Engineer: The target is a DUF3135 domain-containing protein from Saccharospirillaceae.

Target sequence: MSVTTWDPTQKPNHPELTRVRGWTAQAWPSADALVQLSDDDRHTLQAWITLDWTLWEPVISQLTASELVHLMQLMTLAEGHIGGCDAGAKSTVIHAFRQHKAKFGAPDKELVRWIKANTQNRFLPYGPVL

Starting minibinder: SKEPTAEELKNFTRGMLALLRIDVNAAEILPSDKREEFRRKIQELLEALEKAEDLESIEKVHREMEELEDEFHSLVRELEREAAQQ

Here is the predicted structure of the unmutated complex.
């Protein structure tokens, strides 16, 4: 017998460190990698990708430089390939980018170009970085 | 289009300057004269932003905001490194 475990009233209202570290333990170099996301992962991304900095800060502040890069990759691809993840100016990529700049310096130009090539979000990454 | 409208970029830039102001106000590792210098520059950028009406002028303010962010974060990281060597 199969049991449906989906319950929209039980979705987390804030990012969870263990979950985010699980996603960011690996790189996300292209949309092909998204096939490994479960349906639960996809729904969680939909719920978290537009959350503001006050909700993301407790998690993002604990991430390493490489985890921040992986988070930027994952969320860039999620916005483009997972329905319901259009984030605009609220994008988690912006939060992760700012954190990387603050703690570790500007992300590599190769990552910036990759984000620009893989996003339809007009705010990612905006400015003179090429 | 991959570029925001002028109004969208203005709102985005205003938000980013507000966040930078919060970070500057909280940066107790900075000498008070440096914090005040960053506050003044942030206020000048906010005033320039509100006068800017086309995308090009707003983009200029946005680039100047990013330069100021980089200066601020670089200084904070340098001071934190120096304090850790004590």
């Amino acid at each position: 017998m199969s049991v449906t475990t989906w319950d929209p009233t039980q979705k987390p209202n804030h990012p969870e460190l263990t979950r985010v570290r699980g996603w960011t333990a690996q790189a996300w170099p292209s949309a092909d990698a998204l096939v490994q996301l479960s349906d639960d992962d996809r729904h969680t991304l939909q719920a978290w990708i537009t959350l503001d900095w006050t909700l993301w800060e407790p998690v993002i502040s604990q991430l390493t430089a490489s985890e921040l890069v992986h988070l930027m990759q994952l969320m860039t691809l999620a916005e483009g390939h997972i329905g319901g993840c259009d984030a605009g100016a609220k994008s988690t990529v912006i939060h992760a980018f700012r954190q990387h700049k603050a703690k570790f310096g500007a992300p590599d130009k190769e990552l910036v170009r990759w984000i620009k090539a893989n996003t339809q979000n007009r705010f990612l990454p905006y400015g003179p970085v090429l | 289009s991959k570029e925001p409208t002028a109004e969208e970029l203005k709102n985005f830039t205003r938000g980013m300057l507000a966040l930078l102001r919060i970070d500057v106000n909280a940066a107790e590792i900075l000498p008070s004269d440096k914090r005040e210098e960053f506050r003044r520059k942030i206020q000048e950028l906010l005033e320039a932003l509100e006068k800017a009406e086309d995308l090009e002028s707003i983009e200029k303010v946005h680039r100047e905001m990013e330069e100021l962010e980089d200066e601020f974060h670089s200084l904070v990281r340098e001071l934190e490194r120096e304090a850790a060597q004590q």

All structures and binding effects here are model predictions, not experimental findings.

The first round changes binder Glu3 to Ser, in the N-terminal loop, where the glutamate grazes target Arg122. Is that bad news for binding?

Analyst: Neither good nor bad, as predicted. Serine also just brushes Arg122, which suggests that the glutamate contributes little. The starting design remains the parent sequence.

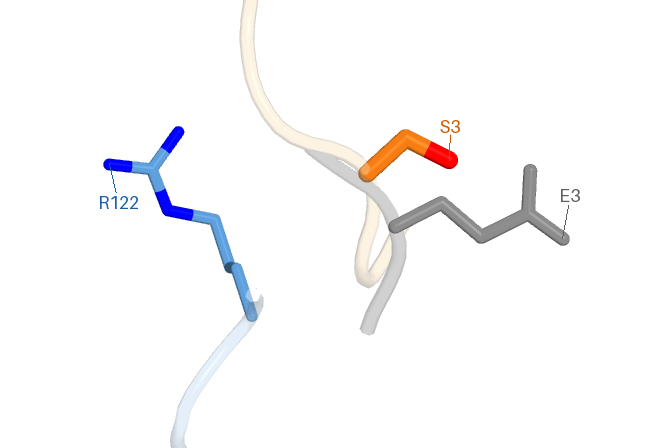
Binder Glu3 to Ser beside target Arg122, with the old side chain gray, the new one orange and the target residue blue. Throughout, dashed lines are the polar contacts of just the one model drawn; only those that persist from model to model count as bonds in the text.

Engineer: Next come Lys2 to Arg in that loop and Leu9 to Met in helix 1. Lys2 hydrogen-bonds to the backbone of target Thr119, and Leu9 rests against target Tyr126. What's the effect?

Analyst: Neutral, by prediction, so neither is kept. Met9 still meets target Tyr126, while Arg2 loses the hydrogen bond and only skims target Arg122. Binder Leu19 gains target Trp53, but binder Phe12 and Arg77 lose target Phe123 and Lys103, respectively. The gains and losses may cancel.

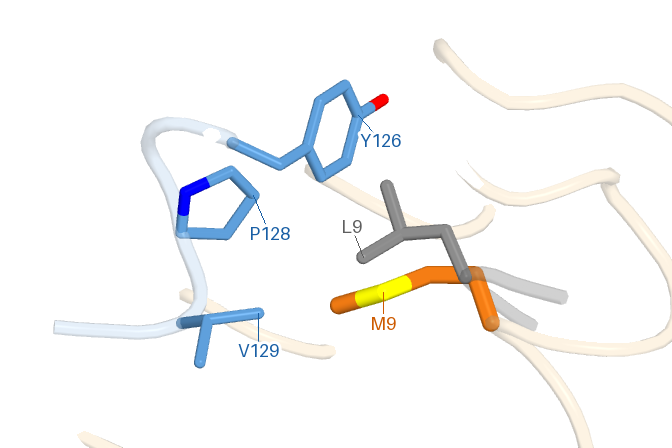
Binder Leu9 to Met, with target Tyr126, Pro128 and Val129.

Engineer: How does Leu9 to Glu look, at that same contact with target Tyr126?

Analyst: Very poor: predicted binding deteriorates sharply, and the mutation is dropped. The binder can no longer be placed reliably. The likely cause is the cost of burying a charge where a nonpolar side chain covers an aromatic ring.

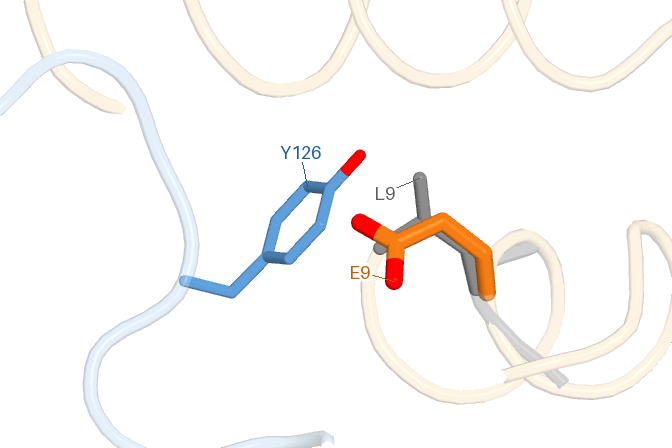
Binder Leu9 to Glu, laid onto the parent's pose beside target Tyr126.

Engineer: Would Glu3 to Val with Glu66 to Asn count as affinity maturation? Glu3 grazes target Arg122, and Glu66, in helix 3, lightly touches target Lys101, Tyr126 and Pro128.

Analyst: Yes, predicted affinity rises greatly, and this becomes the parent sequence. Val3 lies against target Tyr126, and its backbone hydrogen-bonds to target Arg122. Asn66 hydrogen-bonds to the backbone of target Pro128. Binder Leu19 also gains target Trp53, while binder Arg77 loses target Lys103. An amide can donate a hydrogen bond to a backbone carbonyl, which a carboxylate cannot. That may explain the gain, though this round doesn't separate the mutations.

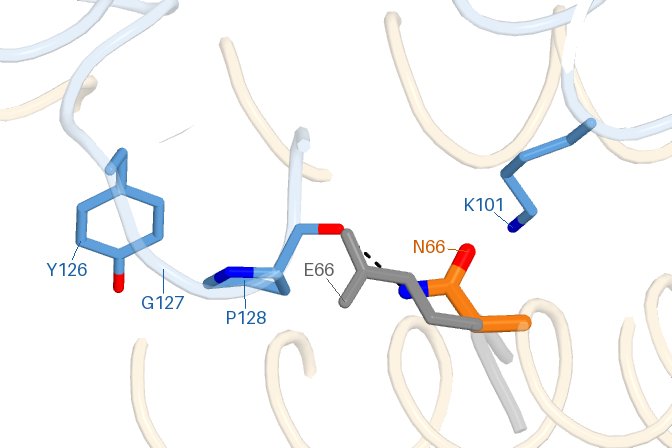
Binder Glu66 to Asn, with target Lys101, Tyr126, Gly127 and Pro128.

Engineer: Does Met16 to Glu with Asn66 to Phe sacrifice binding strength? Met16, in helix 1, leans on target Arg98, and Asn66 has that bond to target Pro128.

Analyst: Yes, predicted strength falls, so the parent sequence stands. Glu16 forms a salt bridge with target Arg98, and Phe66 contacts target Pro128, Val129 and Leu130. However, the backbone hydrogen bond disappears, as does the salt bridge from binder Asp70 to target Lys101. The new contacts apparently don't repay those losses, and either mutation could be responsible.

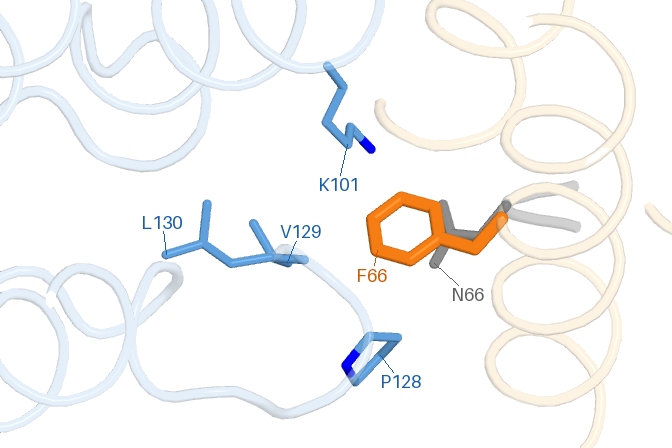
Binder Asn66 to Phe, with target Lys101, Pro128, Val129 and Leu130.

Engineer: Is Glu8 to Ser with Asp23 to Asn bad news? Both are in helix 1. Glu8 makes a salt bridge with target Arg122 and touches target Phe123, while Asp23 has no stable contact in this parent sequence.

Analyst: Yes, very bad news for predicted binding, and both are discarded. No dependable bound structure emerges. Serine is short and uncharged, so losing the Arg122 salt bridge is a plausible cause, but removing the charge from Asp23 may contribute.

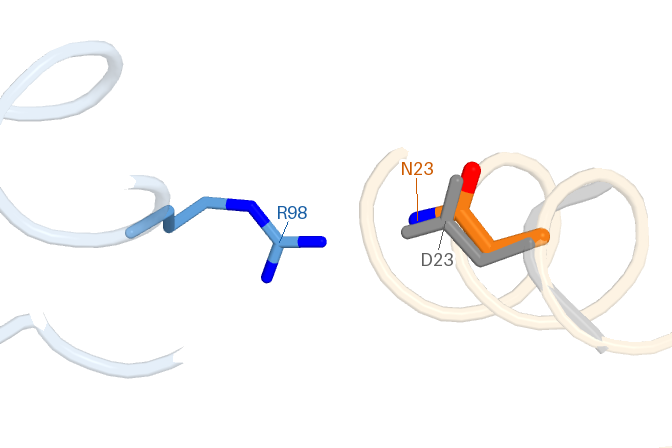
Binder Asp23 to Asn, laid onto the parent's pose with target Arg98.

Engineer: Binder Ser1, at the start of the loop, brushes target Arg122. What does Ser1 to Tyr do to binding?

Analyst: Negative, the prediction says, so serine stays. Tyr1 finds no lasting partner, although binder Lys2 now rests on target Arg122. These contacts don't explain the decline.

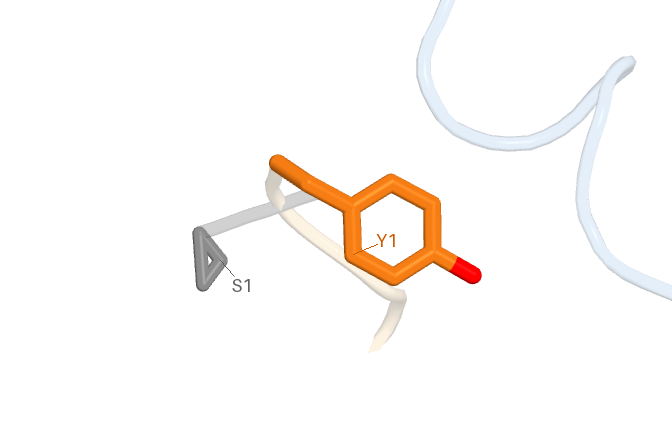
Binder Ser1 to Tyr, with the old binder laid onto the new pose and no target residue near enough to draw.

Engineer: How does Glu8 to Met look alone? It replaces the acid that pairs with target Arg122 and lies against target Phe123.

Analyst: Very poor: computed binding deteriorates steeply, with no trustworthy placement, and Glu8 stays. Methionine offers length and nonpolar surface but no charge, so I infer that the salt bridge is what matters here.

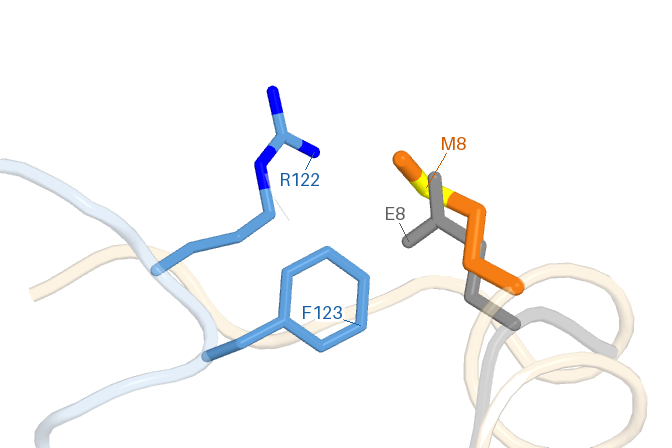
Binder Glu8 to Met, with target Arg122 and Phe123.

Engineer: Would His73 to Phe be an affinity-maturing mutation? The histidine, in helix 3, sits against target Ala102.

Analyst: Yes, modelled affinity improves, and Phe73 joins the parent sequence. Its ring contacts target Arg98 and Lys101 as well as Ala102. Arginine and lysine have long hydrocarbon stems, which probably suit a larger, less polar ring.

The surroundings shift too. Target Arg98 gains a salt bridge with binder Asp23 and packing from binder Glu69, but loses binder Met16. Binder Arg77 trades its hydrogen bond to target Ala102 for packing, and binder Leu55 leaves target Tyr126.

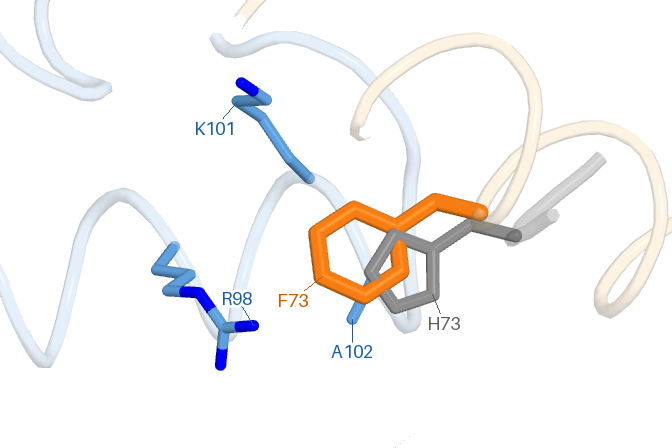
Binder His73 to Phe, with target Arg98, Lys101 and Ala102.

Engineer: Binder Val3 now rests on target Tyr126. Does reverting it, Val3 to Glu, sacrifice strength?

Analyst: No, predicted strength is about preserved, and the parent sequence keeps valine. Glutamate lies against Tyr126 too. This tolerance hints that Asn66 supplies most of the gain in the fourth round, although the background now differs.

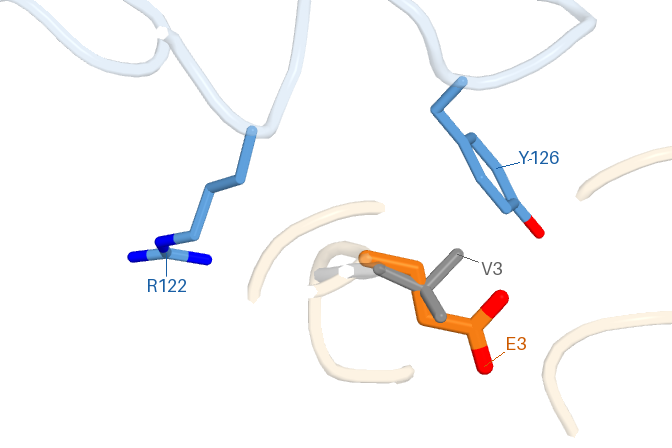
Binder Val3 to Glu, with target Arg122 and Tyr126.

Engineer: Is Glu8 to Asp with Glu69 to Lys bad news? Glu8 pairs with target Arg122. Glu69, in helix 3, lies along target Arg98 and forms salt bridges with it and target Lys101.

Analyst: Yes, predicted binding is far weaker, the bound arrangement is uncertain, and neither is kept. Lys69 would bring a positive charge to a positive patch, and the shorter Asp8 may struggle to reach Arg122. Their effects can't be separated here.

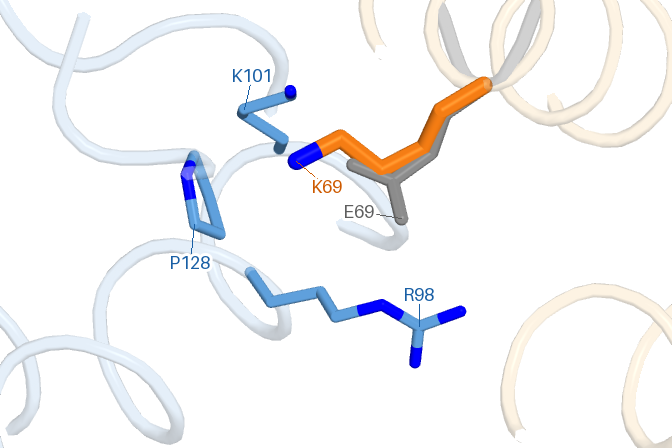
Binder Glu69 to Lys, laid onto the parent's pose with target Arg98, Lys101 and Pro128.

Engineer: Binder Arg63, in helix 3, has no consistent target contact. What's the effect of Arg63 to Gly?

Analyst: Neutral, as modelled, and it isn't carried forward. Glycine has no stable contact either. The side chain seems dispensable for binding, though glycine generally makes helices less stable.

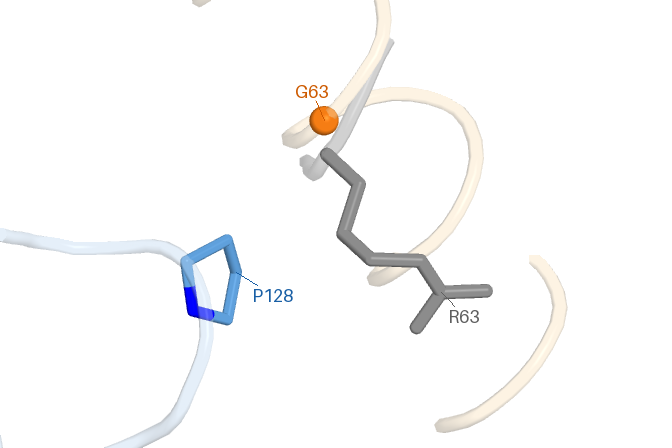
Binder Arg63 to Gly, with target Pro128.

Engineer: How does Leu9 to Met look by itself? The leucine still sits against target Tyr126.

Analyst: Promising: predicted binding improves, and Met9 enters the parent sequence. It keeps target Tyr126 and reaches target Val129. Binder Leu55 returns to Tyr126, binder Glu59 meets target Pro128, and binder Arg77 regains its bond to the backbone of target Ala102. A longer, flexible nonpolar chain probably fits this patch better. In the second round, the accompanying Lys2 to Arg may mask that benefit, or the benefit may depend on mutations adopted since.

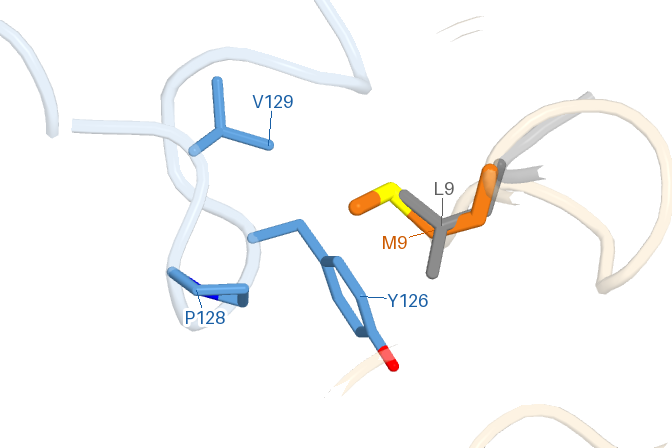
Binder Leu9 to Met, with target Tyr126, Pro128 and Val129.

Engineer: Would Ser1 to Gln with Arg63 to Leu mature affinity? Ser1 skims target Arg122, and Arg63 now leans on target Pro128.

Analyst: No, predicted affinity stays about flat, and the parent sequence is unchanged. Gln1 skims Arg122 and Leu63 leans on Pro128, so the replacements seem to offer the target nothing new.

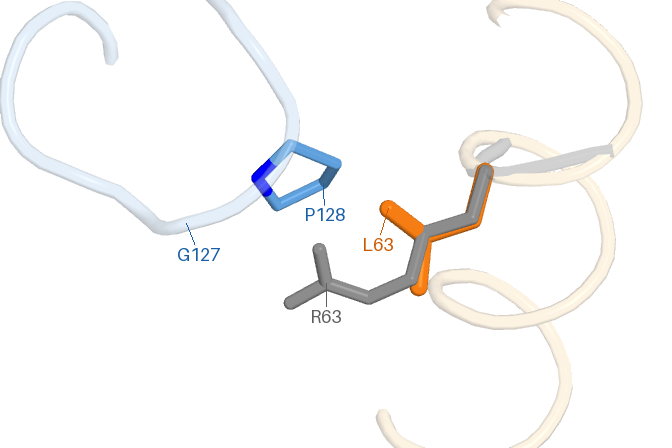
Binder Arg63 to Leu, with target Gly127 and Pro128.

Engineer: Does Glu80 to Tyr sacrifice strength? The glutamate, late in helix 3, makes only a glancing contact with target Lys103.

Analyst: No, expected strength is much the same, and the mutation isn't adopted. Tyr80 makes no persistent contact, probably because it lies at the edge of the interface.

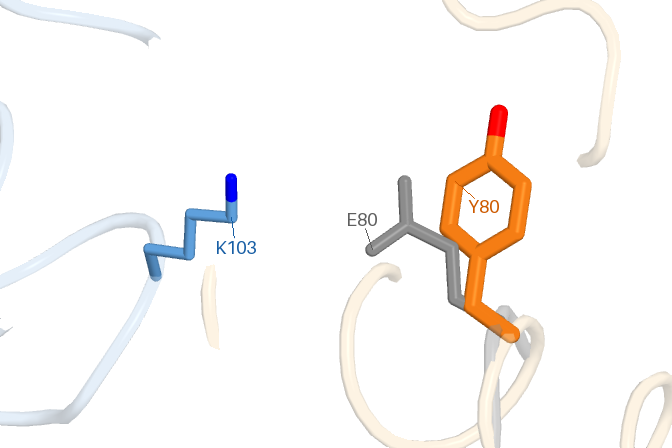
Binder Glu80 to Tyr, with target Lys103.

Engineer: Is Glu59 to Ala with Arg77 to Tyr bad news? Both are in helix 3. Glu59 hydrogen-bonds to target Tyr126 and lies against it and Pro128. Arg77 hydrogen-bonds to the backbone of target Lys101 and Ala102, and contacts Ala102 and Lys103.

Analyst: Yes, predicted binding drops severely, leaving no reliable structure, and both are rejected. Alanine's side chain cannot hydrogen-bond, and tyrosine is unlikely to match arginine's grip on carbonyls near the end of a target helix. Either loss, or both, could account for the result.

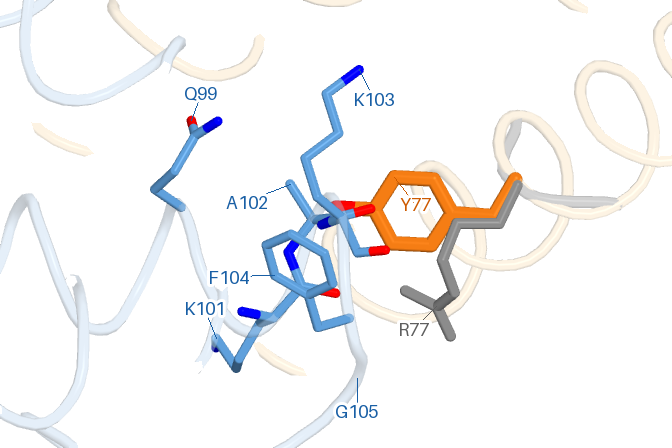
Binder Arg77 to Tyr, laid onto the parent's pose with target Gln99 and Lys101 through Gly105.

Engineer: Which design is best overall?

Analyst: The one carrying Glu3 to Val, Leu9 to Met, Glu66 to Asn and His73 to Phe. It is predicted to bind far better than the starting design, with a confidently modelled interface.

Final sequence: SKVPTAEEMKNFTRGMLALLRIDVNAAEILPSDKREEFRRKIQELLEALEKAEDLESIEKVHREMNELEDEFFSLVRELEREAAQQ

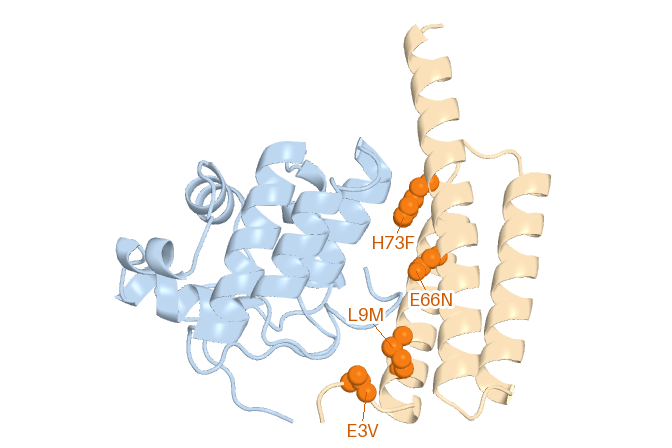
The whole final complex, with the target pale blue, the binder pale orange and side chains that differ from the start as orange spheres.

Engineer: What does this target want from a binder?

Analyst: The predictions favor nonpolar packing flanked by acids that meet the target's basic residues. Along the target loop from Arg122 to Val129, they favor glutamate at binder position 8 for Arg122, methionine at 9 for Tyr126 and Val129, and probably a small hydrogen-bond donor such as asparagine at 66 for the Pro128 backbone.

On the target helix bearing Arg98, Lys101 and Ala102, they favor a nonpolar aromatic ring at binder position 73, with binder Asp23, Glu69 and Asp70 supplying salt bridges. Binder Glu59 and Arg77 also look worth keeping for their hydrogen bonds, though none of these polar residues is changed alone.

Binder positions 3, 63 and 80 tolerate the substitutions tried, and position 1 accepts glutamine but fares worse with tyrosine. The predictions argue against an acid at 9 or an uncharged residue at 8. Less certainly, because the evidence comes from paired mutations, they also disfavor a positive charge at 69 and a bulky ring at 66.